The target is the alkaline phosphatase synthesis transcriptional regulatory protein PhoP, from Planctomycetota.

Target sequence: MEIKKILIAEDNPGLARVLAFKFKSCGYTPVSCADGQLAWDAFQADQFAAVVSDQEMPNMTGVELCQHVRSVNPDIPLFLVTGRQLELANTDAVASLDLSQIFAKPFSPGNVVKAVEAAIVKCGASA

Starting binder: DFQRFEDFLKEGNITLDTLYQIQDRYDEITERLSDEADKLSPEEREELYREARYIMRILLRALDQYEAQQ

Here is the predicted structure of the unmutated complex.
């Protein structure tokens, strides 16, 4: 109940604002990072209920970010957003990450928040 | 109606309720694109895509105005 922070890794600033506003309007505390390295740094410095990452980012892809997170947290709900959902979903790298969901662009911010909420409940993610 | 949202921006006094209305419209459009893709013709899909991009721009402008009022 106490952890309401959602880590958002998205390099498109408009999309990041729109998604963050939806999370905030639903009672969460969004933390937005413009690339995967910044998101990984933020993840290590704080506690989050879930991670929502764009796949297509400079410096560190969403899959690479998720690999870092899984190296220290096997249970946190992880979500990817991508323009190439079907191609990405069929990779071995994705299969090993235990992602909660991959969303295609364009995505509904409401659907993303609902999926995150459901995953947090299923995980029992007070951590 | 997109014209109502443009009118809100012209008046320059954006409320949180106005932001929620724009956000809800964006969610409606993008939900149709994601959840009802198999029910959309290519032409309907293109129109919804254009509307989603337009509403996103309106929402970003409304957020800018709202934050400037704070």
């Amino acid at each position: 109940m106490e952890i309401k922070k959602i880590l958002i890794a998205e390099d498109n600033p408009g999309l990041a604002r729109v998604l963050a506003f939806k999370f905030k309007s639903c009672g969460y505390t969004p933390v937005s990072c413009a690339d995967g390295q910044l998101a990984w740094d933020a993840f290590q410095a704080d506690q989050f209920a879930a991670v929502v990452s764009d796949q297509e980012m400079p410096n560190m892809t969403g899959v690479e970010l998720c690999q870092h997170v899984r190296s220290v947290n096997p249970d946190i709900p992880l979500f990817l957003v991508t323009g190439r959902q079907l191609e990405l979903a069929n990779t071995d790298a994705v299969a090993s990450l235990d992602l909660s969901q991959i969303f295609a662009k364009p995505f509904s911010p409401g659907n993303v928040v609902k999926a995150v909420e459901a995953a947090i409940v299923k995980c029992g993610a007070s951590a | 109606d997109f014209q109502r949202f443009e009118d809100f921006l012209k008046e320059g006094n954006i409320t949180l309720d106005t932001l929620y209305q724009i956000q809800d419209r964006y969610d409606e459009i993008t939900e149709r694109l994601s959840d009802e893709a198999d029910k959309l013709s290519p032409e309907e899909r293109e129109e919804l895509y254009r509307e989603a991009r337009y509403i996103m721009r309106i929402l970003l402008r409304a957020l800018d105005q709202y934050e400037a009022q704070q």

All structures and binding outcomes here are computed predictions, not laboratory measurements.

Trial 1. Binder Asp35 hydrogen-bonds to the target's Asn111, and Leu60 rests against its Gly14, Arg17 and Val18. With D35E/L60V, how would the binder fare against the starting design, the current lead?

Result: Likely on par. Glu35 keeps the hydrogen bond, while the shorter Val60 reaches only Gly14, suggesting that leucine's extra reach is dispensable.

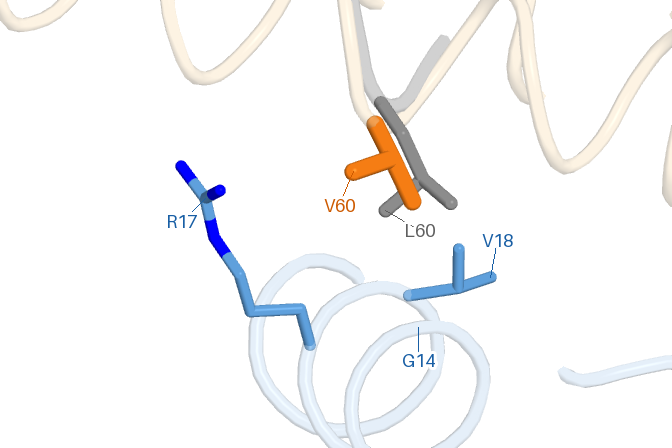
L60V beside target Gly14, Arg17 and Val18, with the old side chain gray, the new one orange and target residues blue. The close-ups each come from a single predicted structure, whose polar contacts are dashed; a bond that most other predictions lack is treated as absent in the text.

Trial 2. Binder Asp27 forms a salt bridge with target Lys22 and hydrogen-bonds to the Gly110 backbone, while Glu67 pairs with target Arg17. Does the D27K/E67M variant hold on more tightly?

Result: Seemingly not; it is predicted to do far worse, with no reliable placement on the target. Losing acids that face basic residues, and putting lysine near Lys22, could explain this.

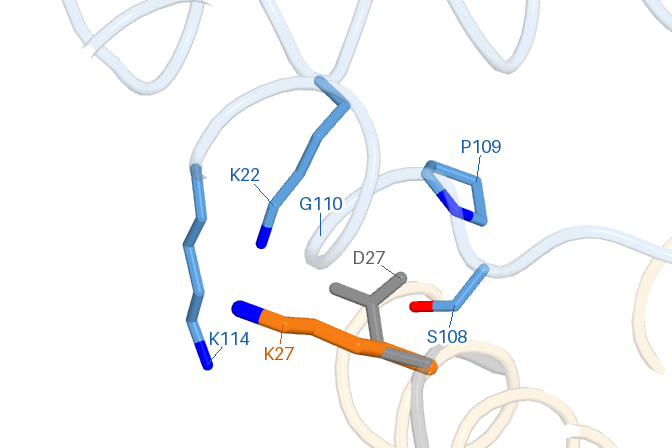
D27K overlaid on the earlier design's pose, near target Lys22, Ser108 and Gly110.

Trial 3. Binder Gln23 lies against target Phe21 and Lys22, hydrogen-bonding to Ser25 and the Lys22 backbone. Leu59 touches target Val18. Does Q23H/L59F weaken the interaction?

Result: No, the modelled interaction tightens, and this becomes the current lead. His23 hydrogen-bonds to the Val18 backbone and nestles among Val18, Phe21, Lys22 and Pro109, while Phe59 spans Val18 and Phe21. Binder Asp27 and Thr30 also gain hydrogen bonds to the target's loop. The rings probably cover this hydrophobic patch better, though their contributions cannot be separated.

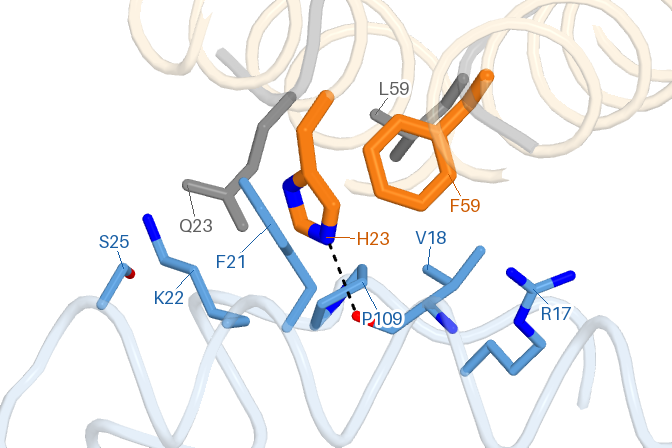
Q23H/L59F around target Val18, Phe21, Lys22 and Pro109.

Trial 4. Binder Tyr20 touches target Phe21 and Ser25, Asp35 bonds to Asn111, and Met56 covers Leu15 and Val18. Is Y20H/D35S/M56E an improvement?

Result: No, it is predicted to be on par. His20 keeps Phe21, Ser35 has no lasting contact, and Glu56 only grazes the target. The lost contacts appear to matter little.

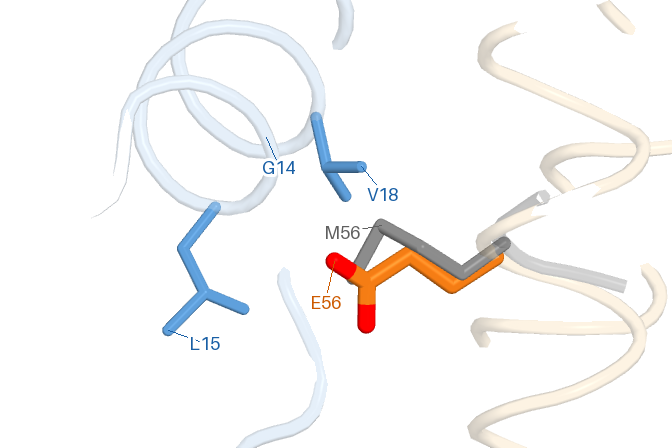
M56E beside target Gly14, Leu15 and Val18.

Trial 5. Binder Asp24 brushes target Lys22, Thr30 sits on Phe107 and Ser108 with a hydrogen bond to the Phe107 backbone, and Asp64 pairs with Arg17. How would D24T/T30Q/D64Q fare?

Result: Likely level with the current lead. Gln30 keeps only Ser108, Thr24 and Gln64 disengage, and binder Asp27 loses its bridge to Lys22. Exposed salt bridges compete with water, which may explain the small cost.

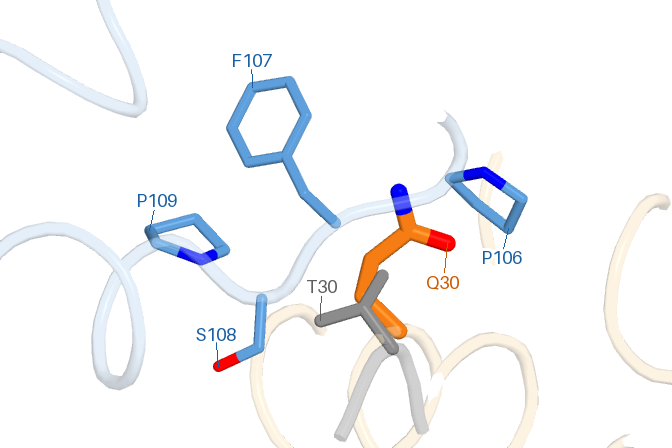
T30Q against the target loop at Pro106, Phe107 and Ser108.

Trial 6. Binder Asp27 engages target Lys22, Ser108 and Gly110, Glu31 skims Ser108 and Asn111, and Phe59 covers Val18 and Phe21. Does D27Q/E31N/F59M grip more tightly?

Result: Seemingly not; the prediction is far worse and yields no dependable binding position. Glutamine may fit the compact Asp27 hydrogen-bonding site poorly, but losing the Phe59 ring could matter too.

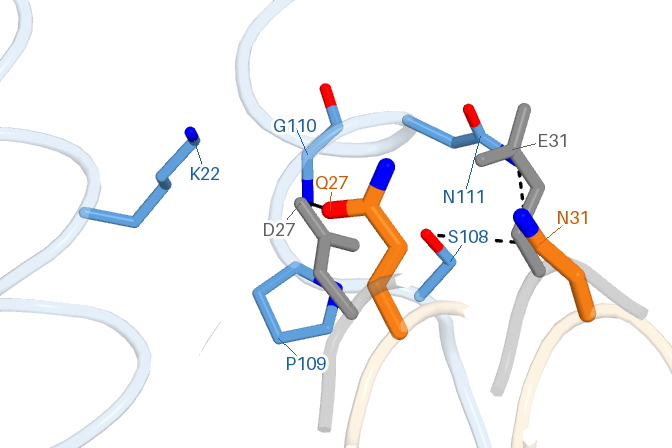
D27Q/E31N near target Lys22, Ser108, Gly110 and Asn111.

Trial 7. Binder Leu19 touches target Phe21, Thr30 bonds to the Phe107 backbone, and Phe59 covers Val18 and Phe21. Does L19Y/T30V/F59M weaken the interaction?

Result: Yes, predicted binding weakens greatly. Tyr19 still meets Phe21, and Val30 lies along the loop without a hydrogen bond. Met59 misses Phe21, and binder His23 loses Val18. Since trial 5 tolerated losing the Thr30 bond, positions 19 and 59 are likelier causes.

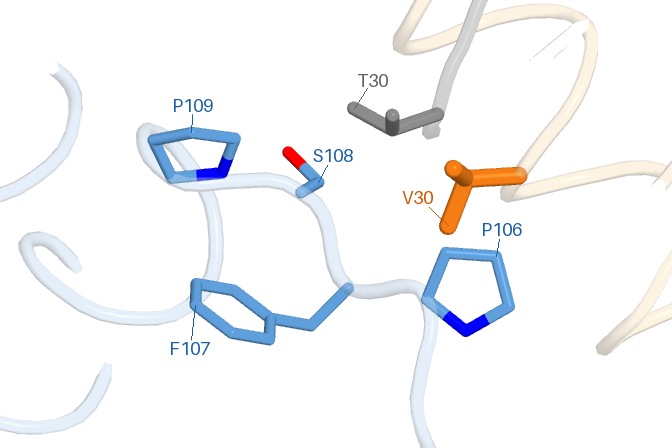
T30V beside target Pro106, Phe107 and Ser108.

Trial 8. Binder Tyr20 contacts target Phe21 and Ser25, Phe59 contacts Val18 and Phe21, and Leu63 lies along Arg17. Is Y20I/F59M/L63I an improvement?

Result: No, it is a large predicted step backward. Ile63 keeps Arg17, but Ile20 disengages, Met59 reaches only Val18, and binder His23 loses Val18 and Pro109. The recurring pattern suggests that Phe59 helps seat His23, although F59M is never tested alone.

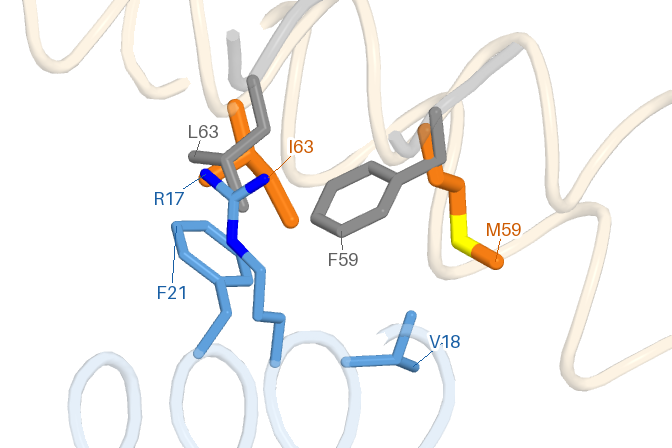
F59M/L63I facing target Arg17, Val18 and Phe21.

Trial 9. Binder Leu19 meets target Phe21, Asp35 bonds to Asn111, and Leu60 touches Gly14 and Arg17. How would the binder fare with L19F/D35E/L60E?

Result: Likely far worse than the current lead. Phe19 and Glu35 keep their partners, and Glu60 trades Arg17 for a hydrogen bond to the Gly14 backbone. Binder Met56 loses Val18, and Asp27 its Lys22 bridge. As D35E was tolerated earlier, bulk at 19 or charge at 60 may be responsible.

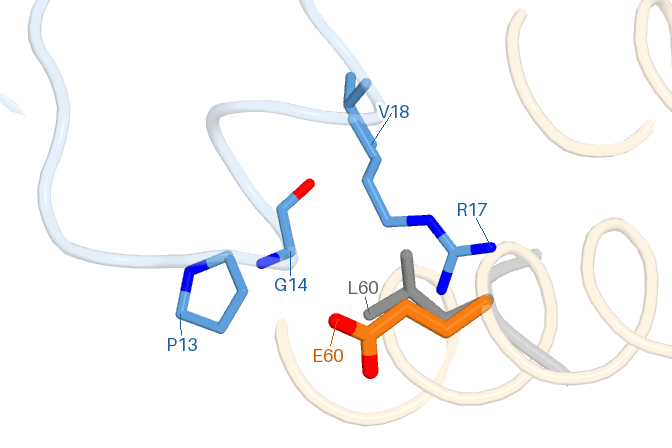
L60E near target Gly14, Arg17 and Val18.

Trial 10. Binder Leu19 and Leu63 rest on target Phe21 and Arg17 respectively, while Glu31 brushes Ser108 and Asn111. Does L19E/E31L/L63R hold on more tightly?

Result: Seemingly not; it is predicted to be far worse, and the complex cannot be modelled with confidence. An acid against Phe21 and an arginine facing Arg17 are both plausible mismatches.

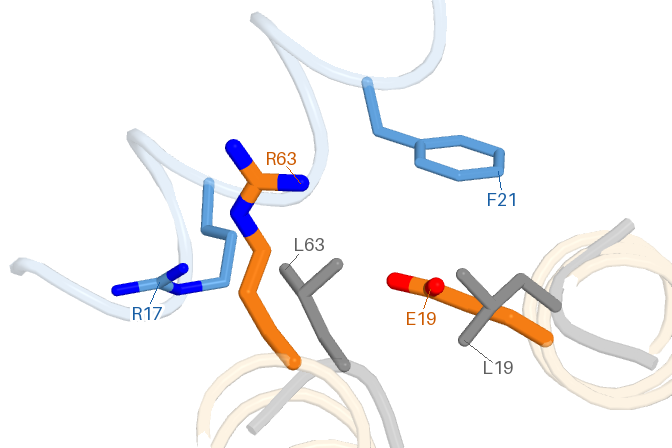
L63R/L19E beside target Arg17 and Phe21.

Trial 11. Binder Tyr20 touches target Phe21 and Ser25, Glu31 skims Ser108 and Asn111, and Ala52 has no lasting target contact. Does Y20H/E31R/A52M weaken the interaction?

Result: No, predicted binding strengthens, and this becomes the current lead. His20 keeps Phe21, Arg31 remains peripheral, and Met52 reaches target Pro106. Binder Asp27 settles against Pro109 and gives up its Lys22 bridge. The added hydrophobic contact from Met52 is a plausible cause, but no variant isolates it.

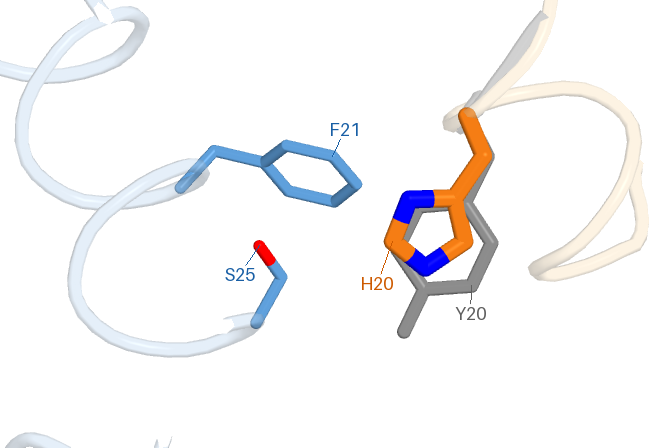
Y20H beside target Phe21 and Ser25.

Trial 12. Binder Glu43 stays clear of the target, while Met56 covers its Gly14, Leu15 and Val18. Is E43G/M56F an improvement?

Result: No, the prediction is on par. Gly43 remains uninvolved and Phe56 covers the same residues, so the ring seems to fit without adding anything.

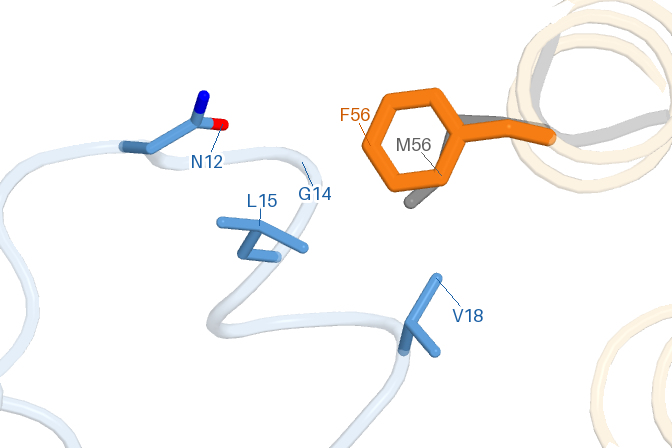
M56F against target Gly14, Leu15 and Val18.

Trial 13. Binder Glu43 has no target partner, and Leu60 rests on target Gly14 and Arg17. How would E43G/L60N fare?

Result: Likely much like the current lead. Gly43 makes no contact, while Asn60 hydrogen-bonds to Arg17 and the Gly14 backbone. These bonds may simply offset the lost hydrophobic contact.

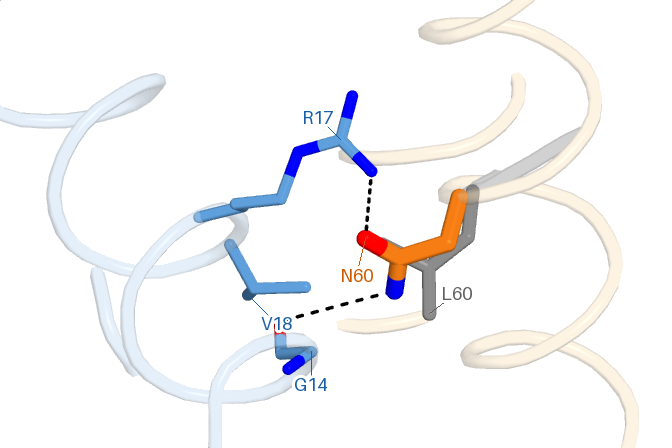
L60N near target Gly14, Arg17 and Val18.

Trial 14. Binder Arg45 makes no lasting target contact, and Leu60 touches target Gly14 and Arg17. Does R45L/L60N grip more tightly?

Result: Seemingly not; its predicted grip stays similar. Leu45 stays out of the interface and Asn60 forms the same bonds as before, again suggesting an even exchange.

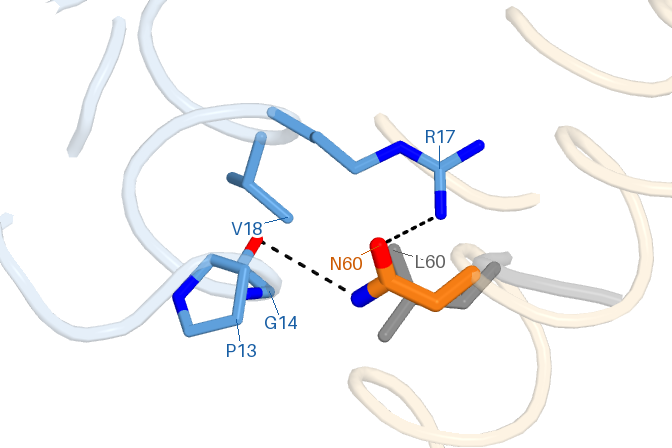
L60N among target Pro13, Gly14, Arg17 and Val18.

Trial 15. Binder Leu33 touches target Pro106, Leu60 meets Gly14 and Arg17, and Glu67 pairs with Arg17. Does L33M/L60F/E67P weaken the interaction?

Result: Yes, the modelled interaction weakens sharply. Met33 and Phe60 keep their partners, but Pro67 loses the salt bridge. Binder Tyr49 and Met52 leave Pro106, and Met56 leaves Leu15. Proline may distort the end of the binder's third helix, or the larger ring may shift it.

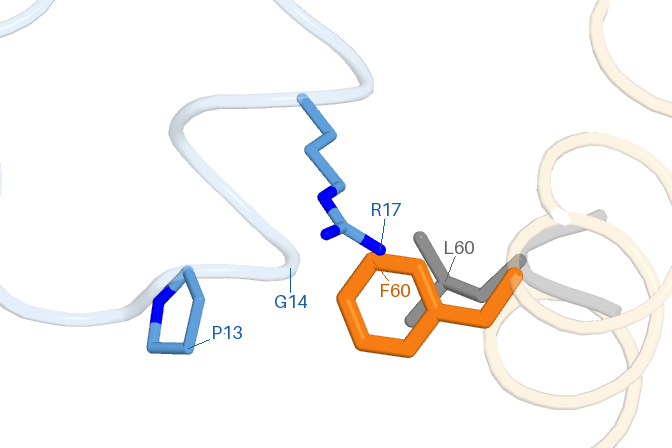
L60F beside target Pro13, Gly14 and Arg17.

Trial 16. Binder Phe8, in the first helix, is outside the interface. Met56 covers target Gly14, Leu15 and Val18, and Leu60 touches Gly14 and Arg17. Is F8W/M56F/L60N an improvement?

Result: No, it is expected to be on par. Trp8 makes no contact, Phe56 keeps the methionine's partners, and Asn60 touches Gly14 and bonds to Arg17. Changes tolerated separately seem to add nothing together.

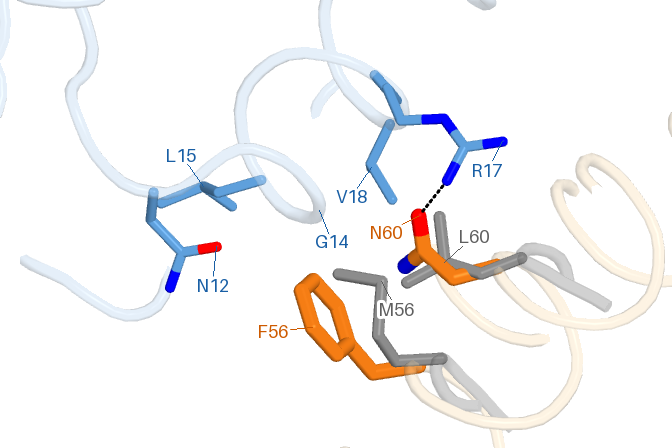
M56F/L60N facing target Gly14, Leu15, Arg17 and Val18.

Trial 17. Binder Leu19 touches target Phe21, and Leu63 lies along Arg17. His23 sits among Val18, Phe21, Lys22 and Pro109, bonded to the Val18 backbone. How would L19F/H23M/L63D fare?

Result: Likely far worse than the current lead. Phe19 keeps Phe21, but Met23 loses Lys22 and the backbone bond. Asp63 gains a salt bridge to Arg17 as binder Glu67 loses its own. The missing histidine bond may matter, though either accompanying change could contribute.

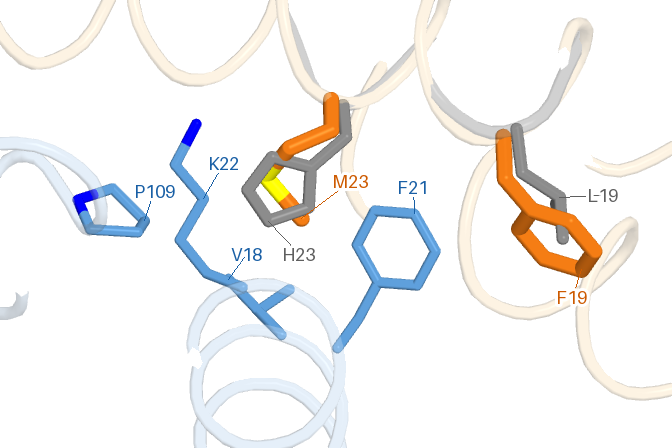
H23M/L19F around target Val18, Phe21, Lys22 and Pro109.

The best design overall comes from trial 11. It carries Y20H/Q23H/E31R/A52M/L59F and is predicted to bind better than the start, with a confidently modelled interface.

Final binder: DFQRFEDFLKEGNITLDTLHQIHDRYDEITRRLSDEADKLSPEEREELYREMRYIMRIFLRALDQYEAQQ

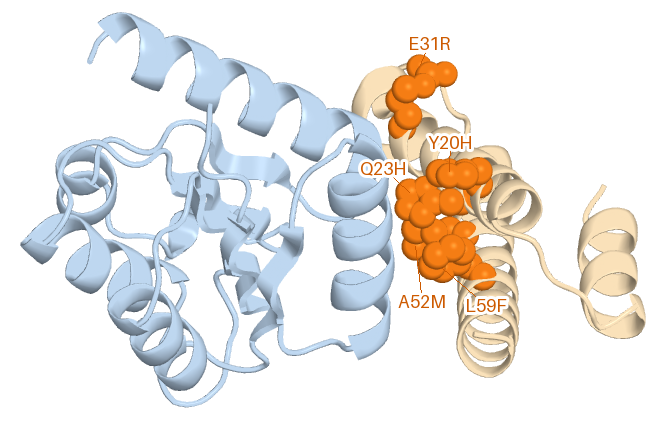
The final complex, with the target pale blue, the binder pale orange and side chains that differ from the start as orange spheres.

The predictions favor a binder that covers the target's Val18 and Phe21 with rings: His23, which also bonds to the backbone, and Phe59. Along the target's Pro106 to Gly110 stretch, they favor a short acid at binder position 27 and hydrophobic side chains at 33, 49 and 52. Binder Leu19 against target Phe21, and Leu63 and Glu67 against Arg17, are worth keeping. Binder positions 35, 56 and 64 are more forgiving, and 60 accepts leucine, valine or asparagine.

The predictions disfavor replacing Asp27 or Phe59, putting large rings or an acid at 19, placing charge at 63, and using glutamate or phenylalanine at 60. Each of these appeared only alongside other changes, so the individual warnings remain inferences.